The chemical problem at this site was how to cover a mixed surface: positively charged lysine and arginine side chains, glycine- and serine-rich stretches with accessible backbone, and a few aromatic and aliphatic patches. Burying polar groups costs them their water, so a binder has to offer replacement partners while also fitting the greasy parts. The target was a family 1 glycosyl transferase from Methanomicrobia, and the design was a 74-residue minibinder.

Target sequence: MIRVLMCGPQADSGGVANHTKSLIKEFSSLEVSLIFYNFSKGNSSNLNWGYAKKTYRRTIGLLFEAILRKDKYDLIHVQTSGGLSSFLSSITGSFASKIVNKKLVITFHHSNTEEFVDKYKHIFKFVLRFSDRMILVSEKQKKYISNVFPEYSSKLVVIPNGYDADFYYPRDIDDCRIKLDLPHDKKIIYNISNLIEVKGHKYLIKAMKSIVQERNDVLCVIVGKGYLVDQLESQIEVEGLQDYVKLVGWKPDDEVPIFMNACDFFVHASLKEGNPTVMFECLGCGKPYVGTRVGGVPEIITHKDYGLLVEPGNPQDLAEKIMDALNKNWNKTKIISYSAQFTWENISRQTLDVYNKIS

Starting binder: MDFSGFDVAEIALLFVVVQAGSGAAASESELDSLYDRLLDVEDSGDEDDFEDFKQELIDRAPEPYRDFLRRILQ

Folding the sequences together gives this model.
């Protein structure tokens, strides 16, 4: 049984926090004994000086925790992302692992890896030098970091994000449409994301204008909230798309899988992504993913059986790929079979394999 | 300056400098709160949280800079 001191932020939302929670949950069923050190603890209340307290916890506090508990664990695993303040925990973890003479694993979650690595090259190199493995979420990250630091390429391991198969699984499309009061006689295109510029909703709406000029049996349902809501509603109105594109607002977590199962396929028009969890959730529900060629997406959508890739910022290409997806007969069984490798159970086993290889 | 190339910390610093220069300097508690939110955004690993924070700072910028920044970043 491997004993791990896992260190990271914990919040109600956020990709790093959700990833960490999922690993902790799955490790309870695996041969991993885990102590979790929360960088955010002591600031969840209404107390002042939240930044100072969180900074202390990922520096001096982390160092003391690692030393005081040195007989309770075999290795240290730090969950971190880009941003100098966030990455500070990896520096501390590097010192702590040397002081207690234990192996160090870093998971680096940042979607904008190139900008962070270029800007903080010497700090990143320091952490790589003292880590035994660095887990990345995409091959794109690994290629870039390997090019900048070829001497450390053997430390880099790619383990993508997972999805919760107990939550995202195939359900009856008609039952889901009844529950959500969605039409049964339409092809439904689903999007869920924050209503912000980087998610490219304006390109999706423009693509829908082209599509509805050729057919009228489509509905695009957009779930989410964000600062663009009024701007996007105005665009829908100006384009005459009120009957074909619906912004339905924020939905609770237990409704999101129902929306996914109610649709014919999922669409993403993002200009940037790292390793979007909704992509895996989509595949887990047996739905094809039509998404932009950004971040880790091309590494997962590797075949026309699973979805279609779109050039980012290109509403004409998006319209063509949506039309192709509307006309295609999708093999749900192939999609579900492919998605099985991305469950949190299987992703957590890959993380355990990393621990075993360095132990 | 081209804000499209700034990370979250640089935009937060620019906002603090602009705010101070406009006569609306933040207290120590307000600075801690701002940087506490910055840390949460960095810890999330989500581009969504960065875009929300960036937009909030732009909206809070003094009026002459707010409209200018909105046009440049959109």
């Amino acid at each position: 049984m491997i004993r791990v001191l896992m260190c990271g932020p914990q919040a109600d939302s956020g990709g790093v926090a959700n990833h960490t929670k999922s690993l902790i949950k799955e490790f309870s069923s695996l041969e991993v004994s885990l102590i979790f050190y929360n960088f955010s603890k002591g600031n969840s209340s209404n107390l002042n000086w939240g930044y100072a307290k969180k900074t202390y916890r990922r520096t001096i506090g982390l160092l003391f925790e690692a030393i005081l508990r040195k007989d309770k664990y075999d290795l240290i695993h730090v969950q971190t992302s880009g941003g100098l303040s966030s990455f500070l925990s990896s520096i501390t973890g590097s010192f702590a692992s040397k002081i207690v003479n234990k192996k160090l694993v870093i998971t680096f979650h940042h979607s904008n890896t190139e900008e962070f690595v270029d800007k903080y090259k010497h700090i990143f190199k320091f952490v790589l030098r003292f880590s035994d493995r660095m887990i990345l979420v995409s091959e794109k990250q690994k290629k870039y970091i390997s090019n900048v630091f070829p001497e450390y390429s053997s430390k880099l391991v790619v383990i993508p994000n997972g999805y919760d198969a107990d939550f995202y699984y195939p359900r009856d499309i008609d039952d889901c449409r009844i529950k959500l009061d969605l039409p049964h006689d339409k092809k439904i295109i689903y999007n869920i994301s924050n209503l912000i510029e980087v998610k490219g909703h304006k390109y999706l709406i423009k693509a829908m204008k082209s599509i509805v000029q050729e057919r009228n049996d489509v509905l695009c349902v957009i779930v989410g909230k964000g600062y663009l809501v009024d701007q996007l509603e105005s665009q829908i109105e100006v384009e005459g798309l009120q009957d074909y594109v619906k912004l339905v607002g924020w939905k609770p977590d237990d409704e999101v899988p129902i929306f996914m199962n109610a649709c014919d396929f999922f669409v993403h028009a993002s200009l940037k992504e790292g390793n979007p969890t909704v992509m895996f959730e989509c595949l887990g529900c047996g739905k094809p993913y039509v998404g932009t060629r950004v971040g880790g997406v091309p590494e997962i959508i590797t075949h026309k059986d699973y979805g279609l890739l779109v050039e980012p910022g290109n509403p004409q290409d998006l319209a063509e790929k949506i039309m192709d997806a509307l006309n295609k007969n999708w093999n749900k069984t192939k999609i579900i079979s492919y998605s099985a490798q991305f469950t949190w159970e299987n992703i957590s086993r890959q993380t355990l394999d990393v621990y075993n290889k360095i132990s | 300056m081209d804000f499209s190339g700034f990370d979250v910390a640089e935009i937060a610093l620019l906002f603090v400098v602009v705010q101070a220069g406009s006569g609306a300097a933040a207290s120590e508690s307000e600075l801690d709160s701002l940087y506490d939110r910055l840390l949460d955004v960095e810890d999330s690993g989500d581009e969504d949280d960065f875009e929300d924070f960036k937009q909030e700072l732009i909206d809070r910028a003094p009026e002459p800079y707010r409209d200018f920044l909105r046009r440049i970043l959109q």

Nobody measured binding here; every structure and outcome came from a computational prediction.

In the starting model, the binder's helix 2 ran from target Trp49 and Tyr51, past Lys54 and Arg58, to the backbone around Gly15. Helix 3 lay against target Ile196, Val198, Lys199 and Tyr227, while binder Asp7 and Glu10 paired with target Lys119. Each round mutated the current lead, meaning the best design up to that point.

Round 1 changed aspartate 32 to valine, and predicted affinity fell. In helix 2, Asp32 had hydrogen-bonded to the backbone of target Trp49, Gly50, Tyr51 and Ala52, while resting against the two aromatic residues. A target helix begins there, and a carboxylate is well suited to capping the free NH groups of a first turn. Valine cannot do that, which probably explained the loss, although the variant had no reliable binding geometry to inspect. The starting design remained the lead.

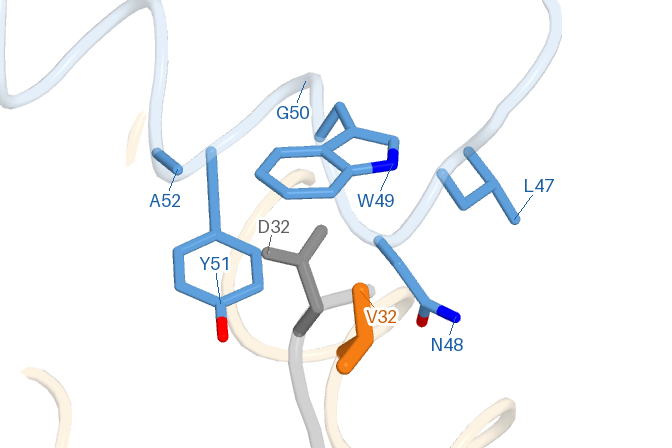
Aspartate 32 to valine, with the old side chain in gray, the new one in orange, and target residues including Trp49, Gly50 and Tyr51 in blue. Dashes in these pictures mark polar contacts in a single prediction; the text follows the consensus of the predictions, so the two can differ.

Round 2 paired aspartate 32 to alanine with aspartate 36 to glutamate, giving a poorer predicted binder. Asp36, a turn further along helix 2, had sat against target Gly50 and Tyr51, hydrogen-bonded to the Tyr51 backbone and formed a salt bridge with Lys54. Glutamate kept the charge but added length, while alanine again removed the likely cap. The variant could not be placed with confidence and was dropped. Losing Asp32 may have been enough, but the two effects were not separated.

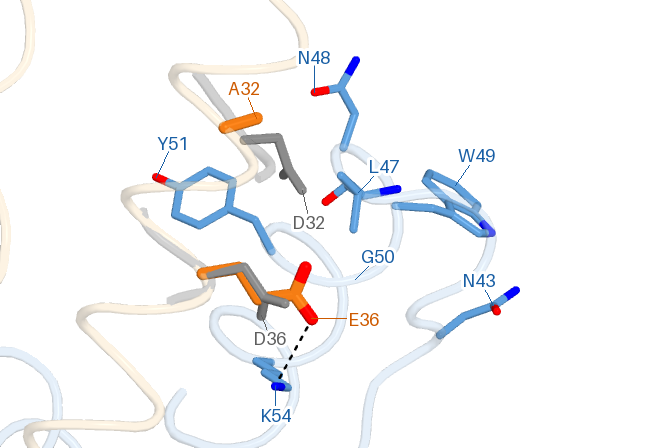
Aspartate 36 to glutamate and aspartate 32 to alanine, beside target Trp49, Gly50, Tyr51 and Lys54.

In round 3, glutamate 10 to tyrosine and aspartate 43 to tyrosine lowered predicted affinity. Glu10 in helix 1 had paired with target Lys119. Asp43 in helix 2 had paired with target Arg58, hydrogen-bonded to Ser86 and touched Pro9. Both mutations put a bulky neutral ring where an acid had faced a positive charge, so lost attraction and crowding were both plausible causes. The modelled complex was too uncertain to distinguish them, and neither mutation was kept.

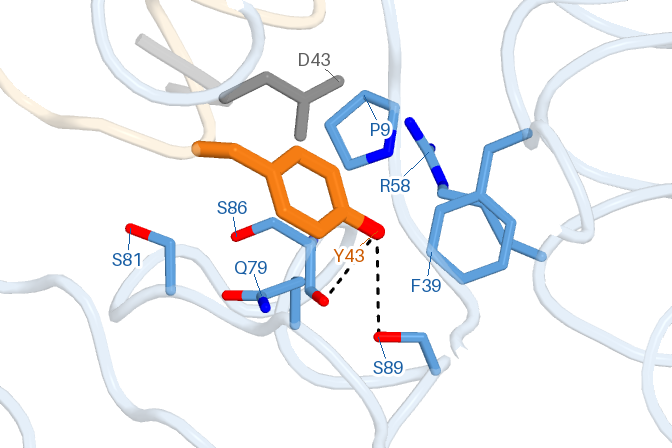
Aspartate 43 to tyrosine, with target Pro9, Arg58, Ser81 and Ser86.

Round 4 combined aspartate 36 to glutamate, aspartate 46 to proline and glutamate 51 to histidine, and the result was a poorer predicted binder. Asp46, in the loop after helix 2, had touched target Gly14 and hydrogen-bonded to the Gly15 backbone. Glu51 in helix 3 had lain across target Ile196 and Val198. Proline could have distorted the loop, or either other replacement could have fitted badly. No trustworthy arrangement emerged to settle the question, and the lead stayed as it was.

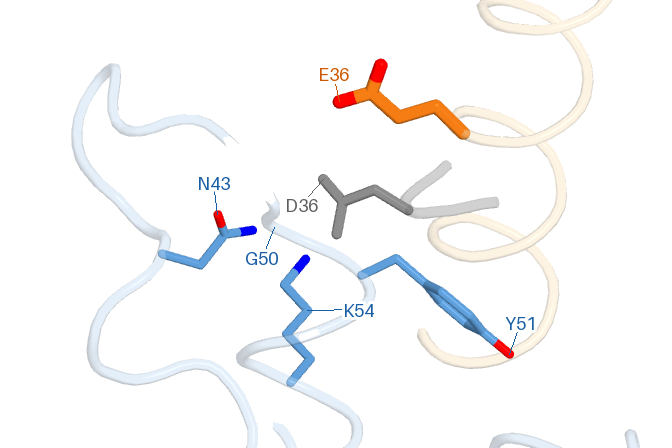
Aspartate 36 to glutamate, with the variant overlaid on the earlier design's pose near target Gly50, Tyr51 and Lys54.

Round 5 changed aspartate 52 to isoleucine, and predicted affinity rose. This helix 3 aspartate had only grazed target Asn194 and Ile196, whereas the isoleucine packed against Ile196. The likely benefit was that a charge with no salt bridge to the target gave way to a hydrocarbon side chain that matched its neighbor. This variant became the current lead.

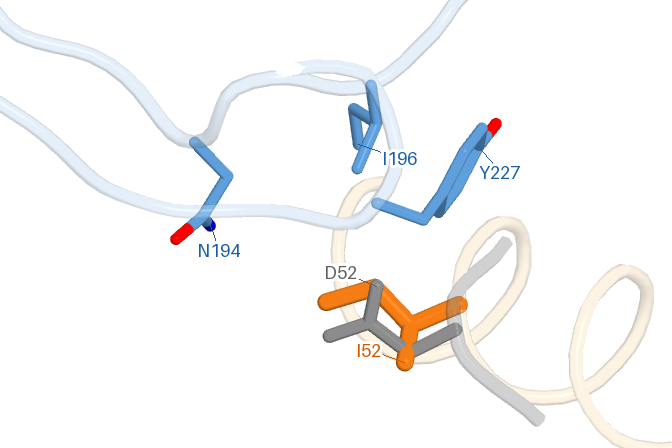
Aspartate 52 to isoleucine, with target Asn194, Ile196 and Tyr227.

With aspartate 36 to leucine and aspartate 48 to serine in round 6, predicted affinity fell sharply. Asp48 in helix 3 had hydrogen-bonded to target Asn194, leaned on Ile196 and paired with Lys199. Since binder Asp36 had paired with target Lys54, the mutations removed a salt bridge from each of two helices. That may have loosened both patches at once, though the binder's position was unresolved and neither mutation could be blamed alone. Both were discarded.

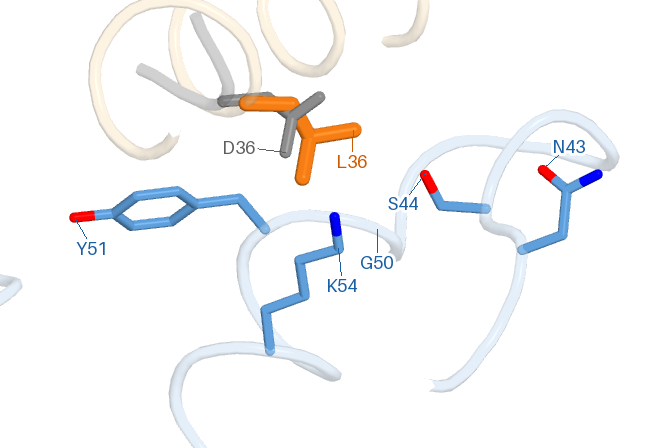
Aspartate 36 to leucine, near target Gly50, Tyr51 and Lys54.

Round 7 brought alanine 24 to arginine, aspartate 36 to serine and aspartate 67 to proline, and predicted affinity was essentially unchanged. Binder positions 24, in a loop, and 67, in helix 4, made no consistent target contact before or after. Ser36 gave up the salt bridge and the contacts with target Gly50 and Tyr51, but hydrogen-bonded to Lys54. Elsewhere, binder Asp32 gained contact with target Asn48, and binder Glu42 with target Ser85. A small polar residue thus seemed tolerable at 36, at least in this company. The lead was retained.

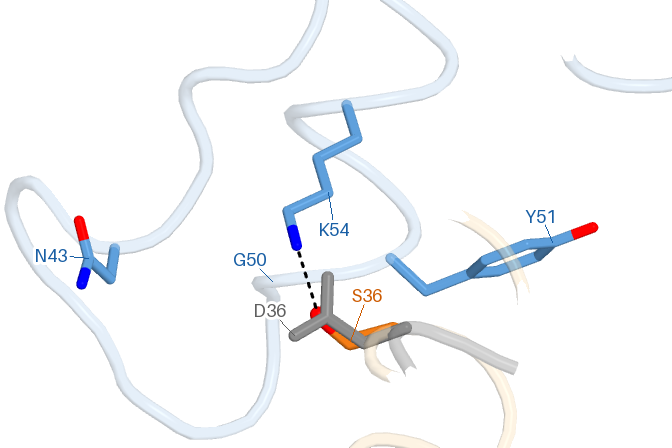
Aspartate 36 to serine, with target Asn43, Gly50, Tyr51 and Lys54.

Round 8, alanine 9 to glutamine plus glutamate 47 to isoleucine, produced a better predicted binder. Ala9 in helix 1 had had no regular partner, but glutamine reached target Ser85 with a hydrogen bond. In helix 3, Ile47 exchanged a salt bridge with target Lys272 for packing against the same residue, whose long methylene chain can suit a hydrophobic neighbor. Binder Asp32 and Glu42 also gained packing against target Asn48 and Ser85, respectively. Either mutation could have supplied the gain, and both were carried forward.

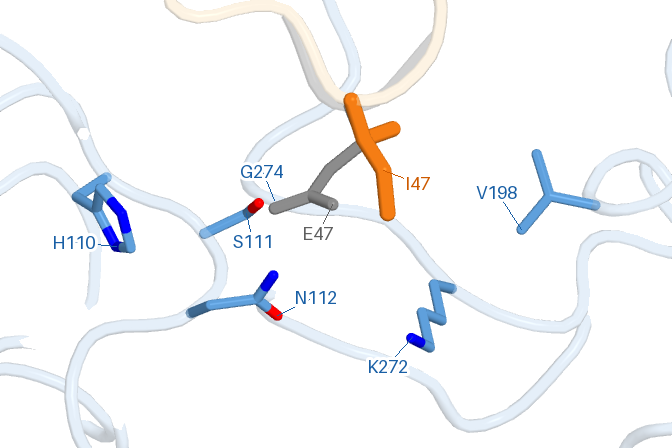
Glutamate 47 to isoleucine, among target Asn112, Val198 and Lys272.

Round 9 introduced glutamine 9 to tyrosine, glutamate 42 to asparagine and serine 44 to phenylalanine, making a far poorer predicted binder. Near the end of helix 2, Glu42 had fitted against target Gly83 and Ser85, bonding to the backbone of Ser85 and Ser86 and, through its own backbone, to Ser81. Binder Ser44 had made backbone-to-backbone hydrogen bonds with target Gly15 and Val16. Asparagine may have been too short, phenylalanine may have obstructed that close approach, and tyrosine may have lost the bond from Gln9 to target Ser85. No dependable structure was available to check these ideas, and the set was rejected.

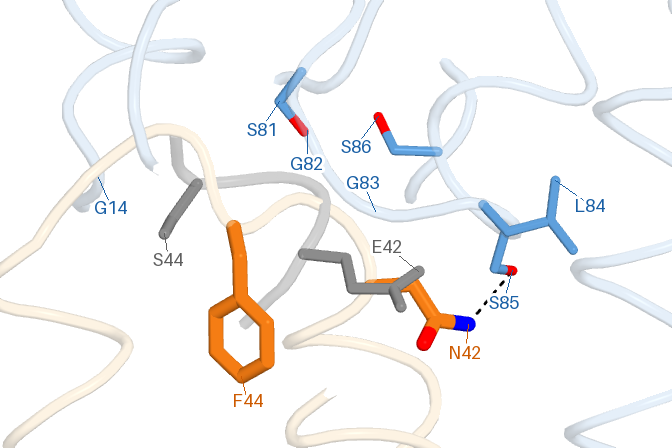
Glutamate 42 to asparagine and serine 44 to phenylalanine, with target Gly14 and the stretch from Ser81 to Ser86.

In round 10, aspartate 40 to phenylalanine made predicted affinity fall. Asp40 in helix 2 had formed a salt bridge with target Lys54, while the ring merely brushed target Ser13. Binder Asp32 also lost its packing against target Asn48, as did binder Asp36 against target Gly50 and Tyr51. The ring apparently found too little surface to repay the lost charge pair, so Asp40 stayed.

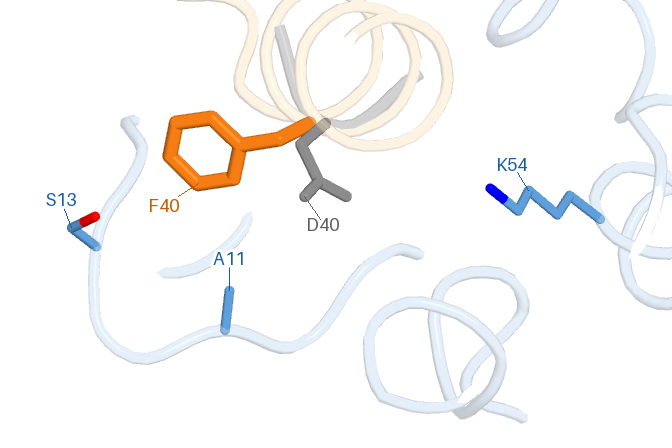
Aspartate 40 to phenylalanine, with target Ala11, Ser13 and Lys54.

Round 11 changed phenylalanine 6 to tryptophan, and predicted affinity held about level. Both rings, in the binder's N-terminal loop, made only glancing contact with target Lys119. The larger one seemed to have nothing more to grip, and it was not adopted.

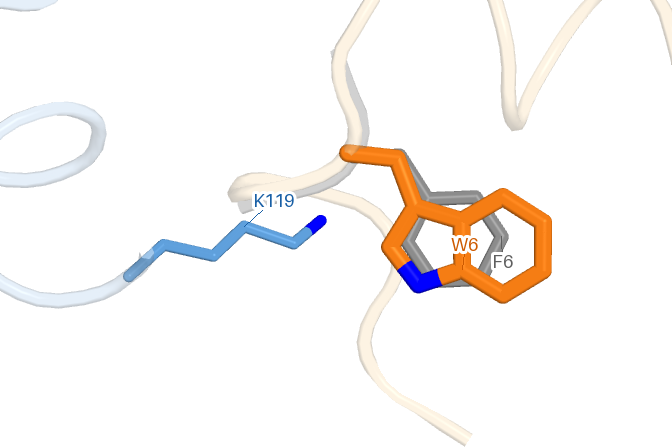
Phenylalanine 6 to tryptophan, beside target Lys119.

Round 12 combined alanine 25 to proline, leucine 38 to methionine and leucine 39 to methionine, and predicted affinity rose. Loop position 25 remained without a lasting target contact. In helix 2, Met38 just reached target Tyr51 and Ser85, which leucine had not. Met39 kept leucine's contacts with target Tyr51, Lys54 and Ser85 and regained one with Arg58 that the starting model had shown. Methionine's flexible reach may have suited this uneven surface, but it was not tested alone. Binder Glu42 gained a hydrogen bond to the target Leu84 backbone, while binder Gln9 lost its bond to target Ser85, and binder Asp36 and Glu42 shed some packing. All three mutations entered the lead.

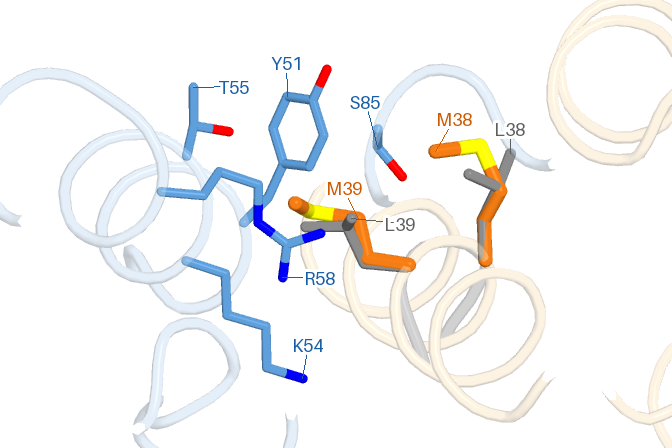
Leucine 39 to methionine and leucine 38 to methionine, with target Tyr51, Lys54, Arg58 and Ser85.

In round 13, tyrosine 35 to leucine, aspartate 36 to serine and phenylalanine 50 to glutamate left predicted affinity much the same. Leu35 in helix 2 rested on target Tyr51 as tyrosine had, and Ser36 again replaced the salt bridge to target Lys54 with hydrogen bonding. Position 50 in helix 3 lost its faint touch on target Asn112, while binder Ile47 picked up target Val198. The exchanges were either minor or offsetting, and the current lead stood.

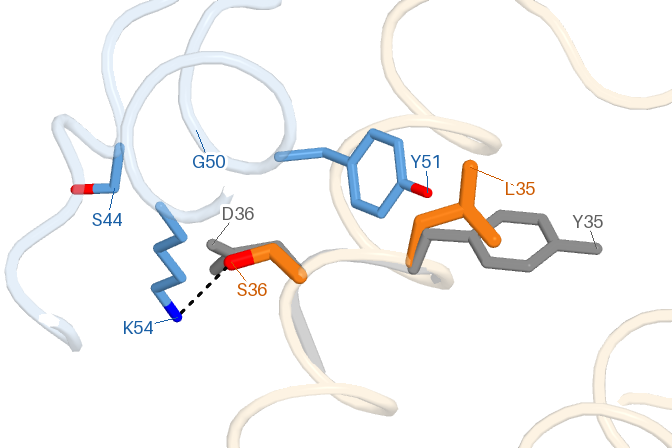
Aspartate 36 to serine and tyrosine 35 to leucine, near target Gly50, Tyr51 and Lys54.

Round 14 tried tyrosine 35 to leucine and phenylalanine 50 to glutamate with glutamine 74 to phenylalanine, yielding a better predicted binder. Leu35 again preserved the contact with target Tyr51, and Glu50, like Phe50, only skimmed target Asn112. At the C terminus, Phe74 lightly touched target Tyr227, where glutamine had made no stable contact. Binder Glu51 gained packing against target Ile196 and Glu197 and a hydrogen bond to the Glu197 backbone. Unlike round 13, this variant both kept Asp36 and added Phe74, so neither difference was isolated. The mutated residues' own contacts explained little, though helix 3 may have settled more closely. All three mutations were kept.

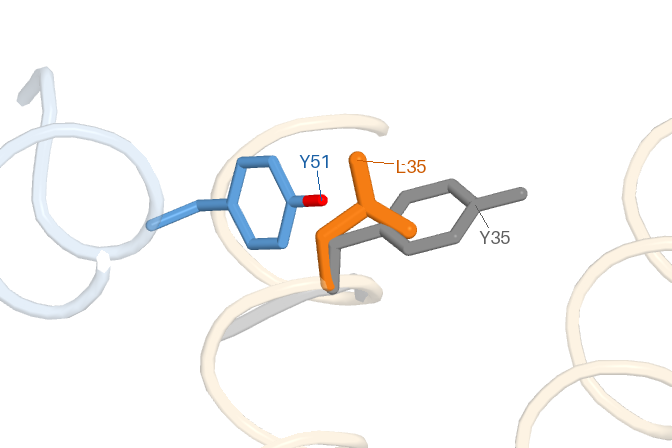
Tyrosine 35 to leucine, beside target Tyr51.

The round 14 design was the best overall, and a far better predicted binder than the start. It carried Gln9, Pro25, Leu35, Met38, Met39, Ile47, Glu50, Ile52 and Phe74, and its interface was modelled with confidence.

Final binder: MDFSGFDVQEIALLFVVVQAGSGAPASESELDSLLDRMMDVEDSGDIDDEEIFKQELIDRAPEPYRDFLRRILF

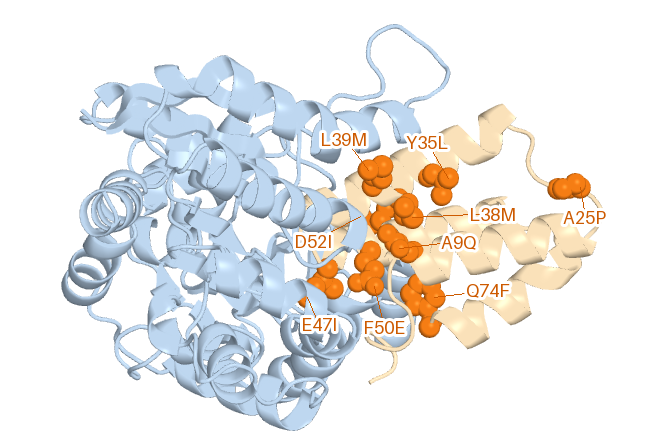
The whole final complex, with the target in pale blue, the binder in pale orange and the side chains that differ from the start as orange spheres.

The predictions favored an acidic helix 2 with hydrophobic residues facing target Tyr51. The best-supported acids, each tested alone, were binder Asp32 at the target backbone from Trp49 to Tyr51 and binder Asp40 opposite target Lys54. Combined mutations gave less direct support for keeping binder Glu10, Asp43 and Asp48 opposite target Lys119, Arg58 and Lys199, respectively, and binder Glu42, Ser44 and Asp46 along the target's exposed backbone. Binder position 36 accommodated aspartate or serine, position 35 took tyrosine or leucine, and the best design had methionine at 39.

On helix 3, the predictions favored isoleucine at 52 against target Ile196 and, less certainly, isoleucine at 47 against target Lys272, with binder Glu51 and Gln55 covering target Tyr227. They disfavored replacing the likely helix cap with a nonpolar residue, and variants that put bulky rings in place of well-connected polar residues. Added hydrophobicity was favored most clearly where the old side chain had done little and the target offered a nonpolar partner within reach.